# Reading a nanobody interface, edit by edit

The target is a pyridoxamine 5'-phosphate oxidase N-terminal domain-containing protein. Its site combines a hydrophobic patch on the strands, a nearby group of basic side chains, and a rim of helices and loops.

Target sequence: MTVIPETHRDLLEKPSIWHVATVGPNGEPQVSPVWADYDGTHIRFPHKIGRQKWRNLNRNNQVALSATDPENPERYLEIRGALVEWETEGAVEFLDQMAKKYWGQDEFPREHVGRLEDRITAVVKAEYCTTMG

Starting nanobody (VHH): EVQLVESGGGVVQPGGSLRLSCAASGFPVKYATLYWYRQAAGIERELIASIINEEYIYYVDSVKGRFTISRDNSENTMYLQMNSLRAEDTGLYYCAAQYFIDDDGGSRFVDYWGQGTLVTVSS

The two are predicted to dock like this:
């Protein structure tokens, strides 16, 4: 059973830019862009240990994601949910998959990977969605 | 230093064609979303086309079927082929890029703009 409506599921398949909101230690919001993918069950986005989203989500796993359609900027999908896992294995391989999806390139630039041990993948369960368009 | 430099603007009769170029330096266009905007006198700048990769291309309705955005990654250049030009296509044409950076400072997008090239469609 998925909460993501079939009418807007394509926004998770396209190279949409997802703005991910997390909650800081004093309840303050933080939002910034990521690449994301969807496997039919979970949403994944690449990240790094030590960044603000990593700190926020380890404290409070509530998350929201929003993207407009790269082919129609008036259409959008918002997802509210929770971080359920950080995956460390295959994190650079996931970056390569995202470079293929978003740029059509086989690999993410190695000079931008940074320390390999810091690369992780956020795994998010969708709980609620809203749509426009 | 990052630069986007448009060229190919000029004066053309209605029904004519022009090809605009946007040469990028300081970043590889293959890692960017690329845009064309236009601005007619007294009007807000309008997004008219964008390209993320060869599969995801946007056109505003008023140019669909007449304009084609493309890029050449080996020459680090974006193009706008403009066919069947009309008087209302007159304006200053800008290229723009949104370049993705993911380094120790975090993941972020940086926007770059060209200075514009003038297209005049007149009889």
């Amino acid at each position: 059973m998925t909460v993501i409506p079939e009418t807007h599921r394509d926004l998770l398949e396209k190279p949409s830019i997802w703005h991910v909101a997390t909650v800081g230690p004093n309840g303050e919001p933080q939002v910034s862009p990521v690449w994301a993918d969807y496997d039919g069950t979970h949403i994944r986005f690449p990240h790094k240990i030590g960044r603000q989203k990593w700190r926020n989500l380890n404290r409070n796993n509530q998350v929201a994601l929003s993207a407009t359609d790269p082919e129609n900027p008036e259409r959008y999908l918002e997802i509210r949910g929770a971080l359920v896992e950080w995956e460390t294995e295959g994190a650079v391989e996931f970056l390569d998959q995202m470079a293929k999806k978003y740029w059509g390139q086989d690999e993410f630039p190695r000079e931008h990977v940074g320390r390999l041990e810091d690369r992780i993948t956020a795994v998010v369960k969708a709980e609620y969605c809203t749509t426009m368009g | 230093e990052v630069q986007l430099v448009e060229s190919g603007g000029g004066v053309v009769q209605p029904g004519g064609s022009l090809r605009l170029s946007c040469a990028a330096s300081g970043f590889p266009v293959k890692y960017a979303t690329l845009y064309w905007y236009r601005q007619a006198a007294g009007i807000e700048r309008e997004l008219i086309a964008s390209i993320i990769n060869e599969e995801y291309i946007y056109y505003v309705d008023s140019v669909k079927g007449r304009f084609t955005i493309s890029r050449d990654n080996s020459e680090n250049t974006m193009y706008l082929q403009m066919n069947s030009l009309r008087a209302e296509d007159t304006g200053l044409y800008y290229c723009a890029a949104q370049y993705f950076i993911d380094d120790d400072g975090g993941s972020r997008f940086v926007d770059y703009w060209g200075q514009g090239t003038l297209v005049t469609v007149s009889s």

All structures and outcomes here are computed predictions, and none has been measured experimentally. Numbering is sequential along each chain and follows no antibody scheme.

At the start, the binder's CDR3 covers target I17, P33 and W35 and points three aspartates toward target K48, R51 and R119. CDR1 lies along target W103 and Q105, and CDR2 meets the region around target P15 and P70.

## 1. F100V and G106I

In CDR3, F100 rests on target W35, while G106 only grazes target R51. Together the edits are computed to be strongly unfavorable. The variant has no reliable pose, so lost aromatic packing cannot be separated from lost glycine flexibility.

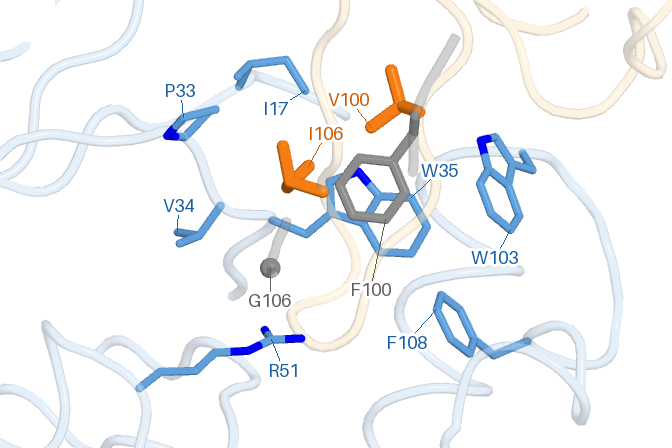
F100V and G106I laid onto the earlier pose near target W35 and R51, with old side chains gray, new ones orange and target residues blue. In every panel, a dashed line is a polar contact in that particular model; the text goes by what most predictions agree on, which may be fewer bonds.

## 2. F109L

F109 of CDR3 sits against target I17 and P33. With leucine, the modelled interface improves greatly, and this becomes the working design. L109 keeps both partners, binder D102 gains a backbone hydrogen bond to target R119, and binder D103 reaches target H112. Binder S107 also bonds to the backbone of target P33. The smaller side chain probably lets the whole loop settle.

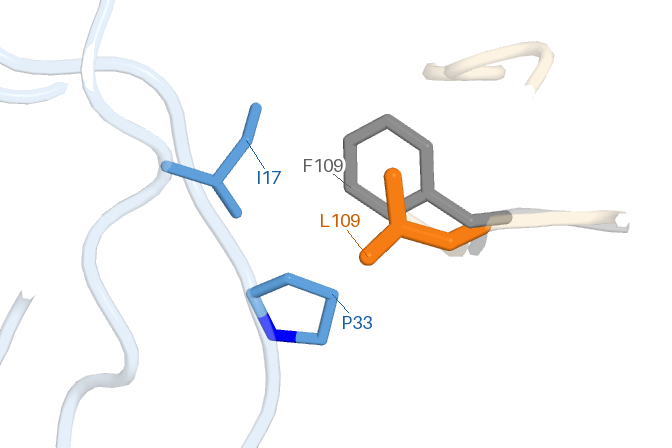
F109L beside target I17 and P33.

## 3. E55K

E55 in CDR2 has no persistent contact with the target. Reversing its charge is computed to be about neutral, and the edit is not kept. The lysine only brushes target E71, apparently too loosely to matter.

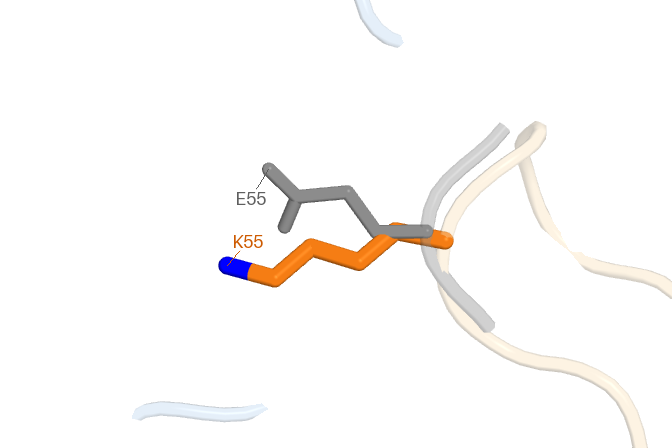
E55K, with no target residue close enough to draw.

## 4. D103L

In CDR3, D103 makes a backbone hydrogen bond to target R51 and leans on target H112. Leucine is expected to reduce affinity sharply. It touches target W103, F108 and H112, but the R51 bond disappears, and binder D102 loses target F108. The added hydrophobic contact may come at the price of displacing the loop.

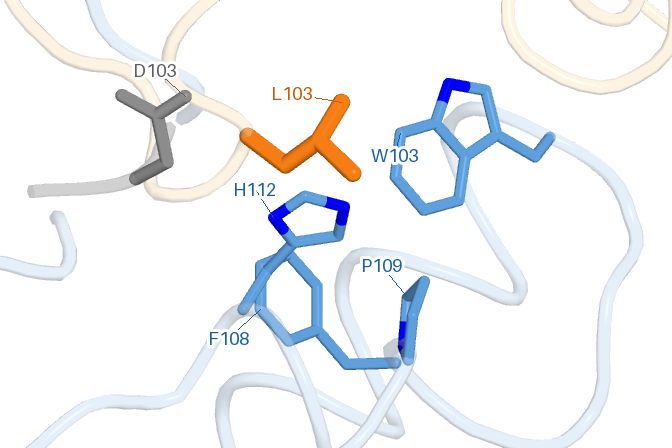
D103L, with the old binder laid onto the new pose, near target W103, F108 and H112.

## 5. D104W and S107W

Binder D104 forms a salt bridge with target K48, and binder S107 bonds to the backbone of target P33. This CDR3 pair is heavily disfavored by the calculation. W107 covers target P33, V34 and W35, while W104 hardly reaches target R51. Both original polar contacts vanish, and binder D102 and D103 lose contacts too. Either bulky ring could be responsible.

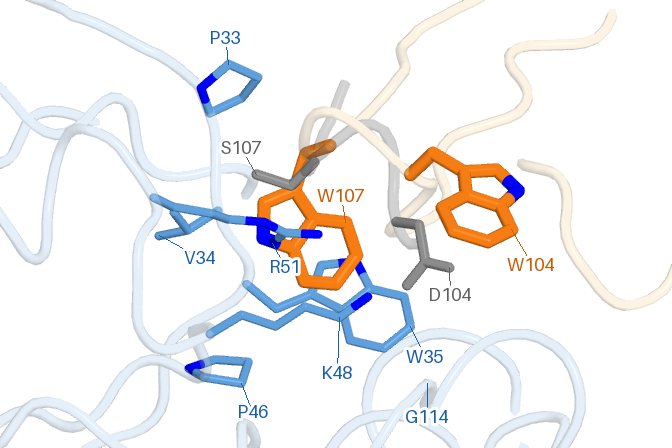
D104W and S107W among target P33, V34, W35, K48 and R51.

## 6. T33A

Binder T33, in CDR1, makes no lasting target contact. Alanine is computed to be favorable and joins F109L in the working design. It has no steady partner either, so the contacts do not explain the gain.

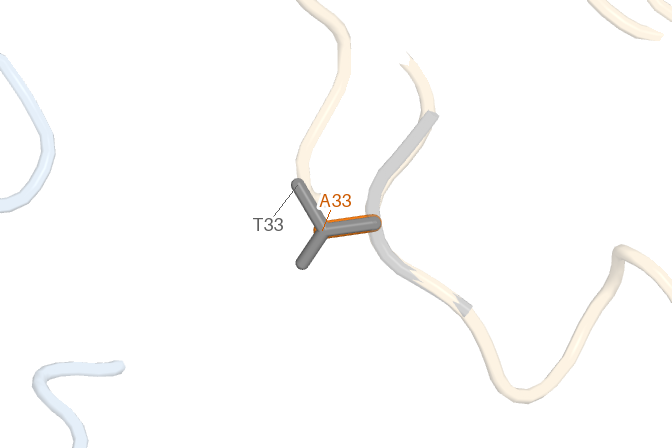
T33A, with no target residue within drawing distance.

## 7. D102S

D102 in CDR3 forms salt bridges with target R51 and R119, adds a backbone bond to R119, and lies against target F108. With serine, the modelled interface deteriorates badly. S102 merely skims target F108 and H112, and binder S107 loses its hydrogen bond. A short, neutral side chain presumably cannot tether the loop to the arginines.

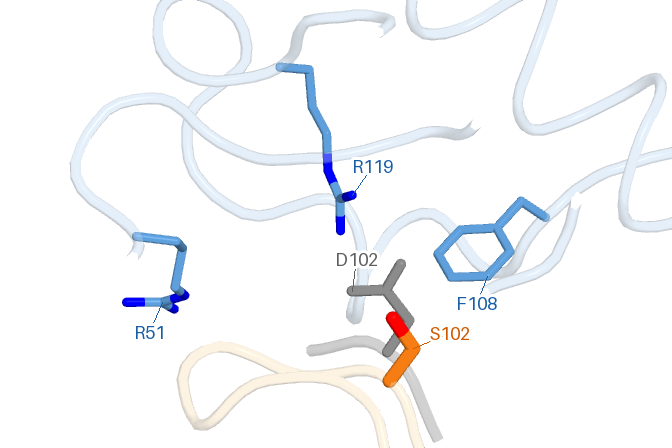
D102S near target R51, F108 and R119.

## 8. L109Y

Binder L109 nestles against target I17 and P33. Tyrosine is strongly disfavored by the calculation. It retains those partners, but binder F100 leaves target P33 and V34 and meets target W103, suggesting that a ring at 109 pushes its neighbor out of place.

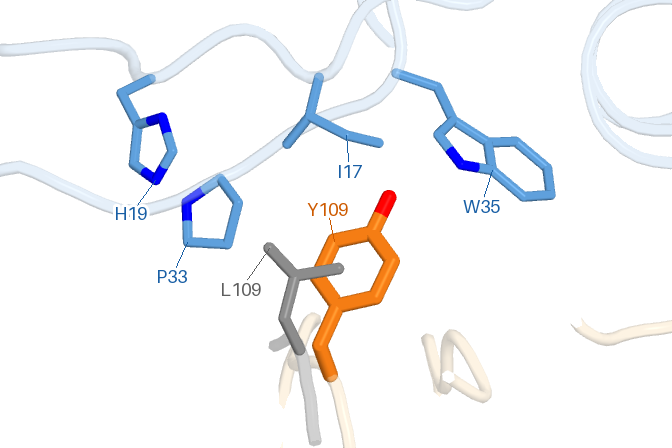
L109Y beside target I17, H19, P33 and W35.

## 9. N53A

From CDR2, N53 hydrogen bonds to the backbone of target K101 and touches target W103. Trimming it to alanine is expected to reduce affinity. The W103 contact survives but the bond does not, pointing to the amide as the useful part.

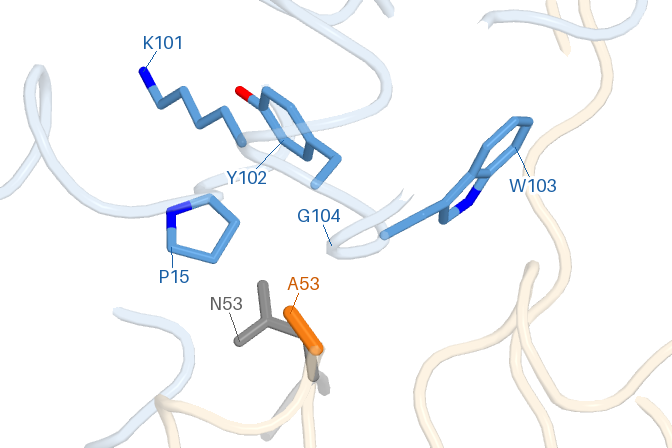
N53A near target K101, Y102 and W103.

## 10. D102E

Binder D102 pairs with target R51 and R119 and contacts target F108. Lengthening it by one methylene is computed to be unfavorable. Glutamate preserves the salt bridges and the F108 contact, yet the backbone bond to R119 goes, and binder N53 loses target W103. Reach seems to matter as well as charge.

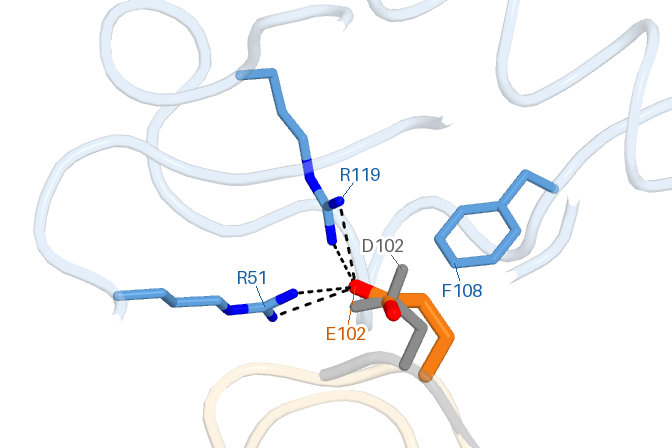
D102E with target R51, F108 and R119.

## 11. F100M

In the working design, binder F100 spans target P33, V34 and W35. The modelled interface deteriorates markedly with methionine. M100 trades target V34 for I17, while binder D102 and D103 both lose contacts. A flexible chain may brace CDR3 less well than a rigid ring.

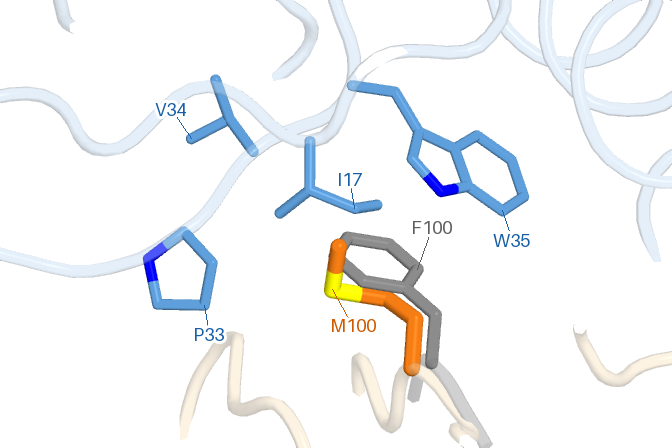
F100M against target I17, P33, V34 and W35.

## 12. Y99E and D103N

Both positions are in CDR3: Y99 grazes target H112, while D103 rests on it and bonds to target R51. The combination is computed to be highly unfavorable. No dependable pose emerges, and this variant alone cannot assign the loss to either edit.

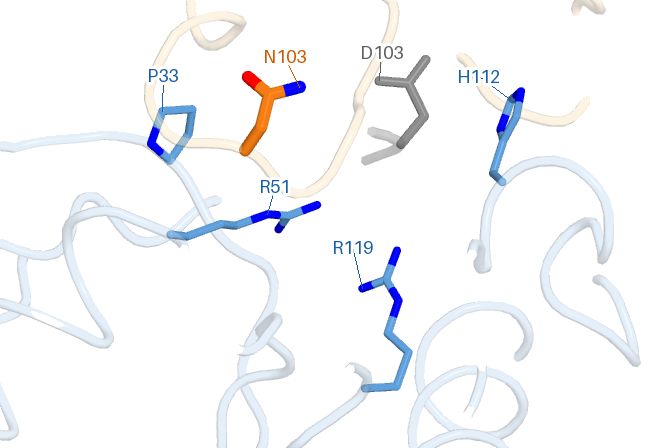
D103N laid onto the earlier pose near target P33, R51, H112 and R119.

## 13. L109F

This edit restores the starting residue where binder L109 meets target I17 and P33, now with T33A present. It is expected to reduce affinity substantially. Phenylalanine keeps both contacts, but binder F100 shifts as it does with tyrosine, and binder S107 loses its bond. Crowding within CDR3 is again the likely cause.

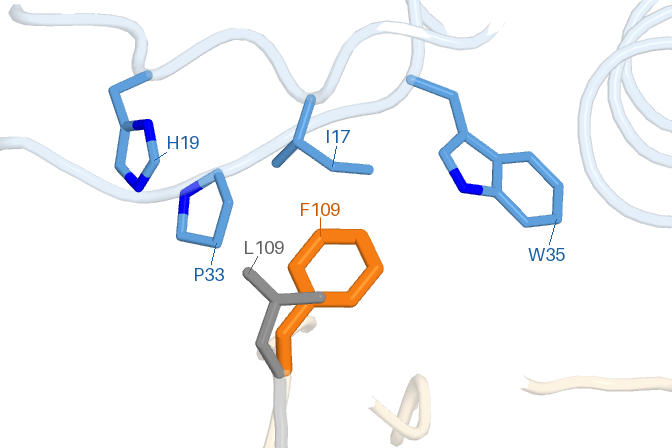
L109F beside target I17, H19, P33 and W35.

## 14. F100W

Binder F100 lies across target P33, V34 and W35. Enlarging it to tryptophan is strongly disfavored by the calculation. W100 holds V34 and W35 but loses P33, and binder N53 parts from target W103. Aromatic character alone appears insufficient, with the patch fitting a phenyl ring better.

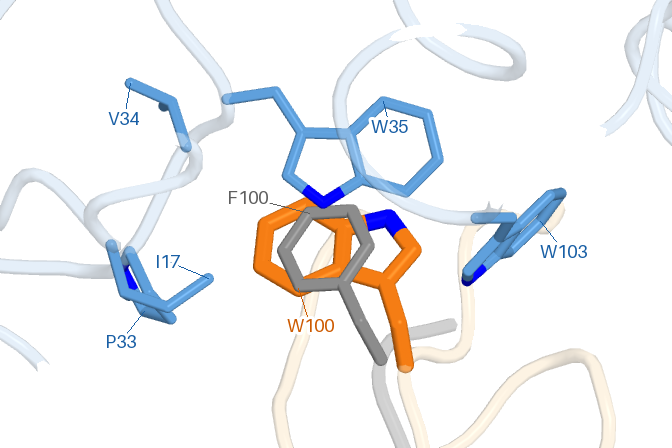
F100W near target P33, V34, W35 and W103.

## 15. K30L and I52T

K30 in CDR1 lies along target Q105, and I52 in CDR2 contacts target P15 and P70. With both replaced, the modelled interface deteriorates severely. The binder cannot be placed with confidence. Threonine may suit the prolines poorly, but neither edit is tested alone.

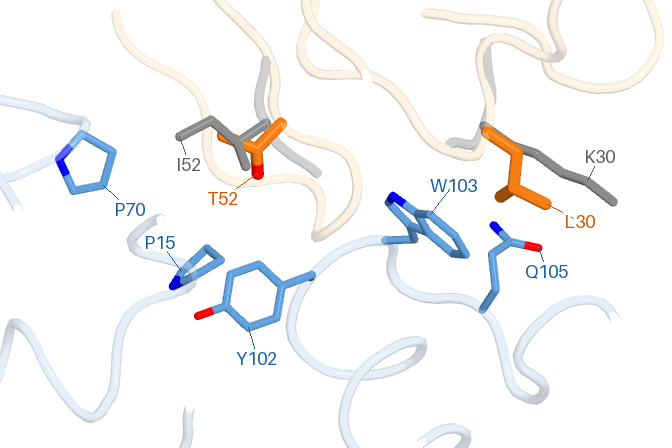
K30L and I52T laid onto the earlier pose near target P15, P70 and Q105.

## 16. Y58N and Y99E

These tyrosines make only glancing contacts, Y58 of CDR2 with target E71 and Y99 of CDR3 with target H112. The pair is favored by the calculation, and both edits enter the working design. N58 now sits against target E71, while E99 has no steady partner. Binder Y31 loses target Q105, and binder D102 its backbone bond to target R119, so the contacts explain little and neither edit can take the credit. Tolerance of Y99E here hints that D103N hurt variant 12.

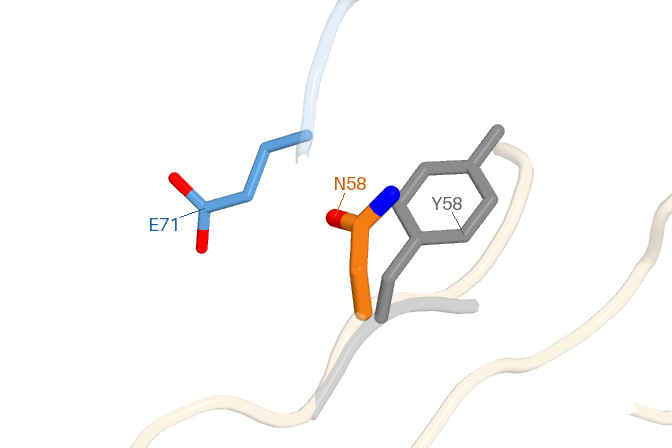
Y58N beside target E71.

## 17. D102Q

Binder D102 still bridges target R51 and R119 and touches target F108. Glutamine is computed to be unfavorable. It forms neither salt bridge and only brushes target W35 and F108. Losing the charge probably contributes, though the contacts do not explain why serine cost more in an earlier background.

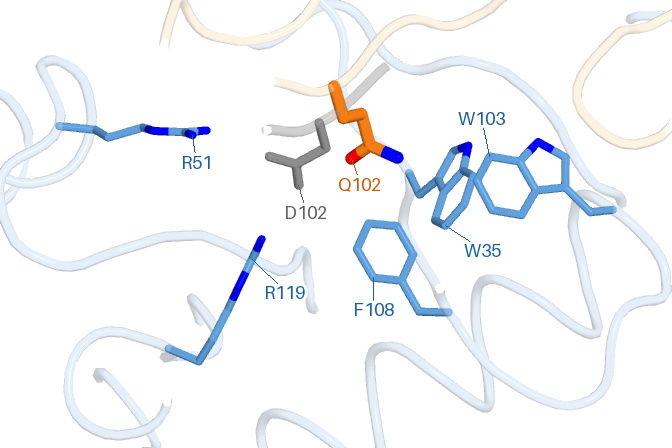
D102Q among target W35, R51, F108 and R119.

## The final design and what the target wants

The best design is variant 16, which carries T33A, Y58N, Y99E and F109L and is predicted to bind far better than the start.

Final sequence: EVQLVESGGGVVQPGGSLRLSCAASGFPVKYAALYWYRQAAGIERELIASIINEEYINYVDSVKGRFTISRDNSENTMYLQMNSLRAEDTGLYYCAAQEFIDDDGGSRLVDYWGQGTLVTVSS

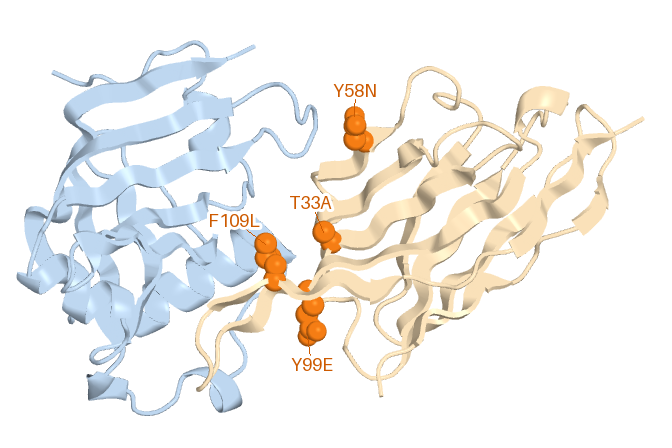
The whole final complex, with the target pale blue, the binder pale orange and side chains that differ from the start as orange spheres.

The predictions favor a closely fitted CDR3. They prefer phenylalanine at binder position 100, over target V34 and W35, and leucine at 109, against target I17 and P33. Aspartate is preferred at binder 102, where it pairs with target R51 and R119, and at 103, beside target R51 and H112. Binder S107 adds a small hydrogen bonding group next to the target backbone.

Around this core, the calculation favors an amide at binder 53, which in the final model bonds to the backbone of target K101 and Y102. Binder Y31 and framework R71 hydrogen bond with target W103, while binder I52 and Y56 cover target P15, although none of these four is tested alone.

The predictions argue against aromatic rings at binder 109, a larger or more flexible residue at 100, altered length or charge at 102, and trading the loop's polar contacts for hydrophobic bulk.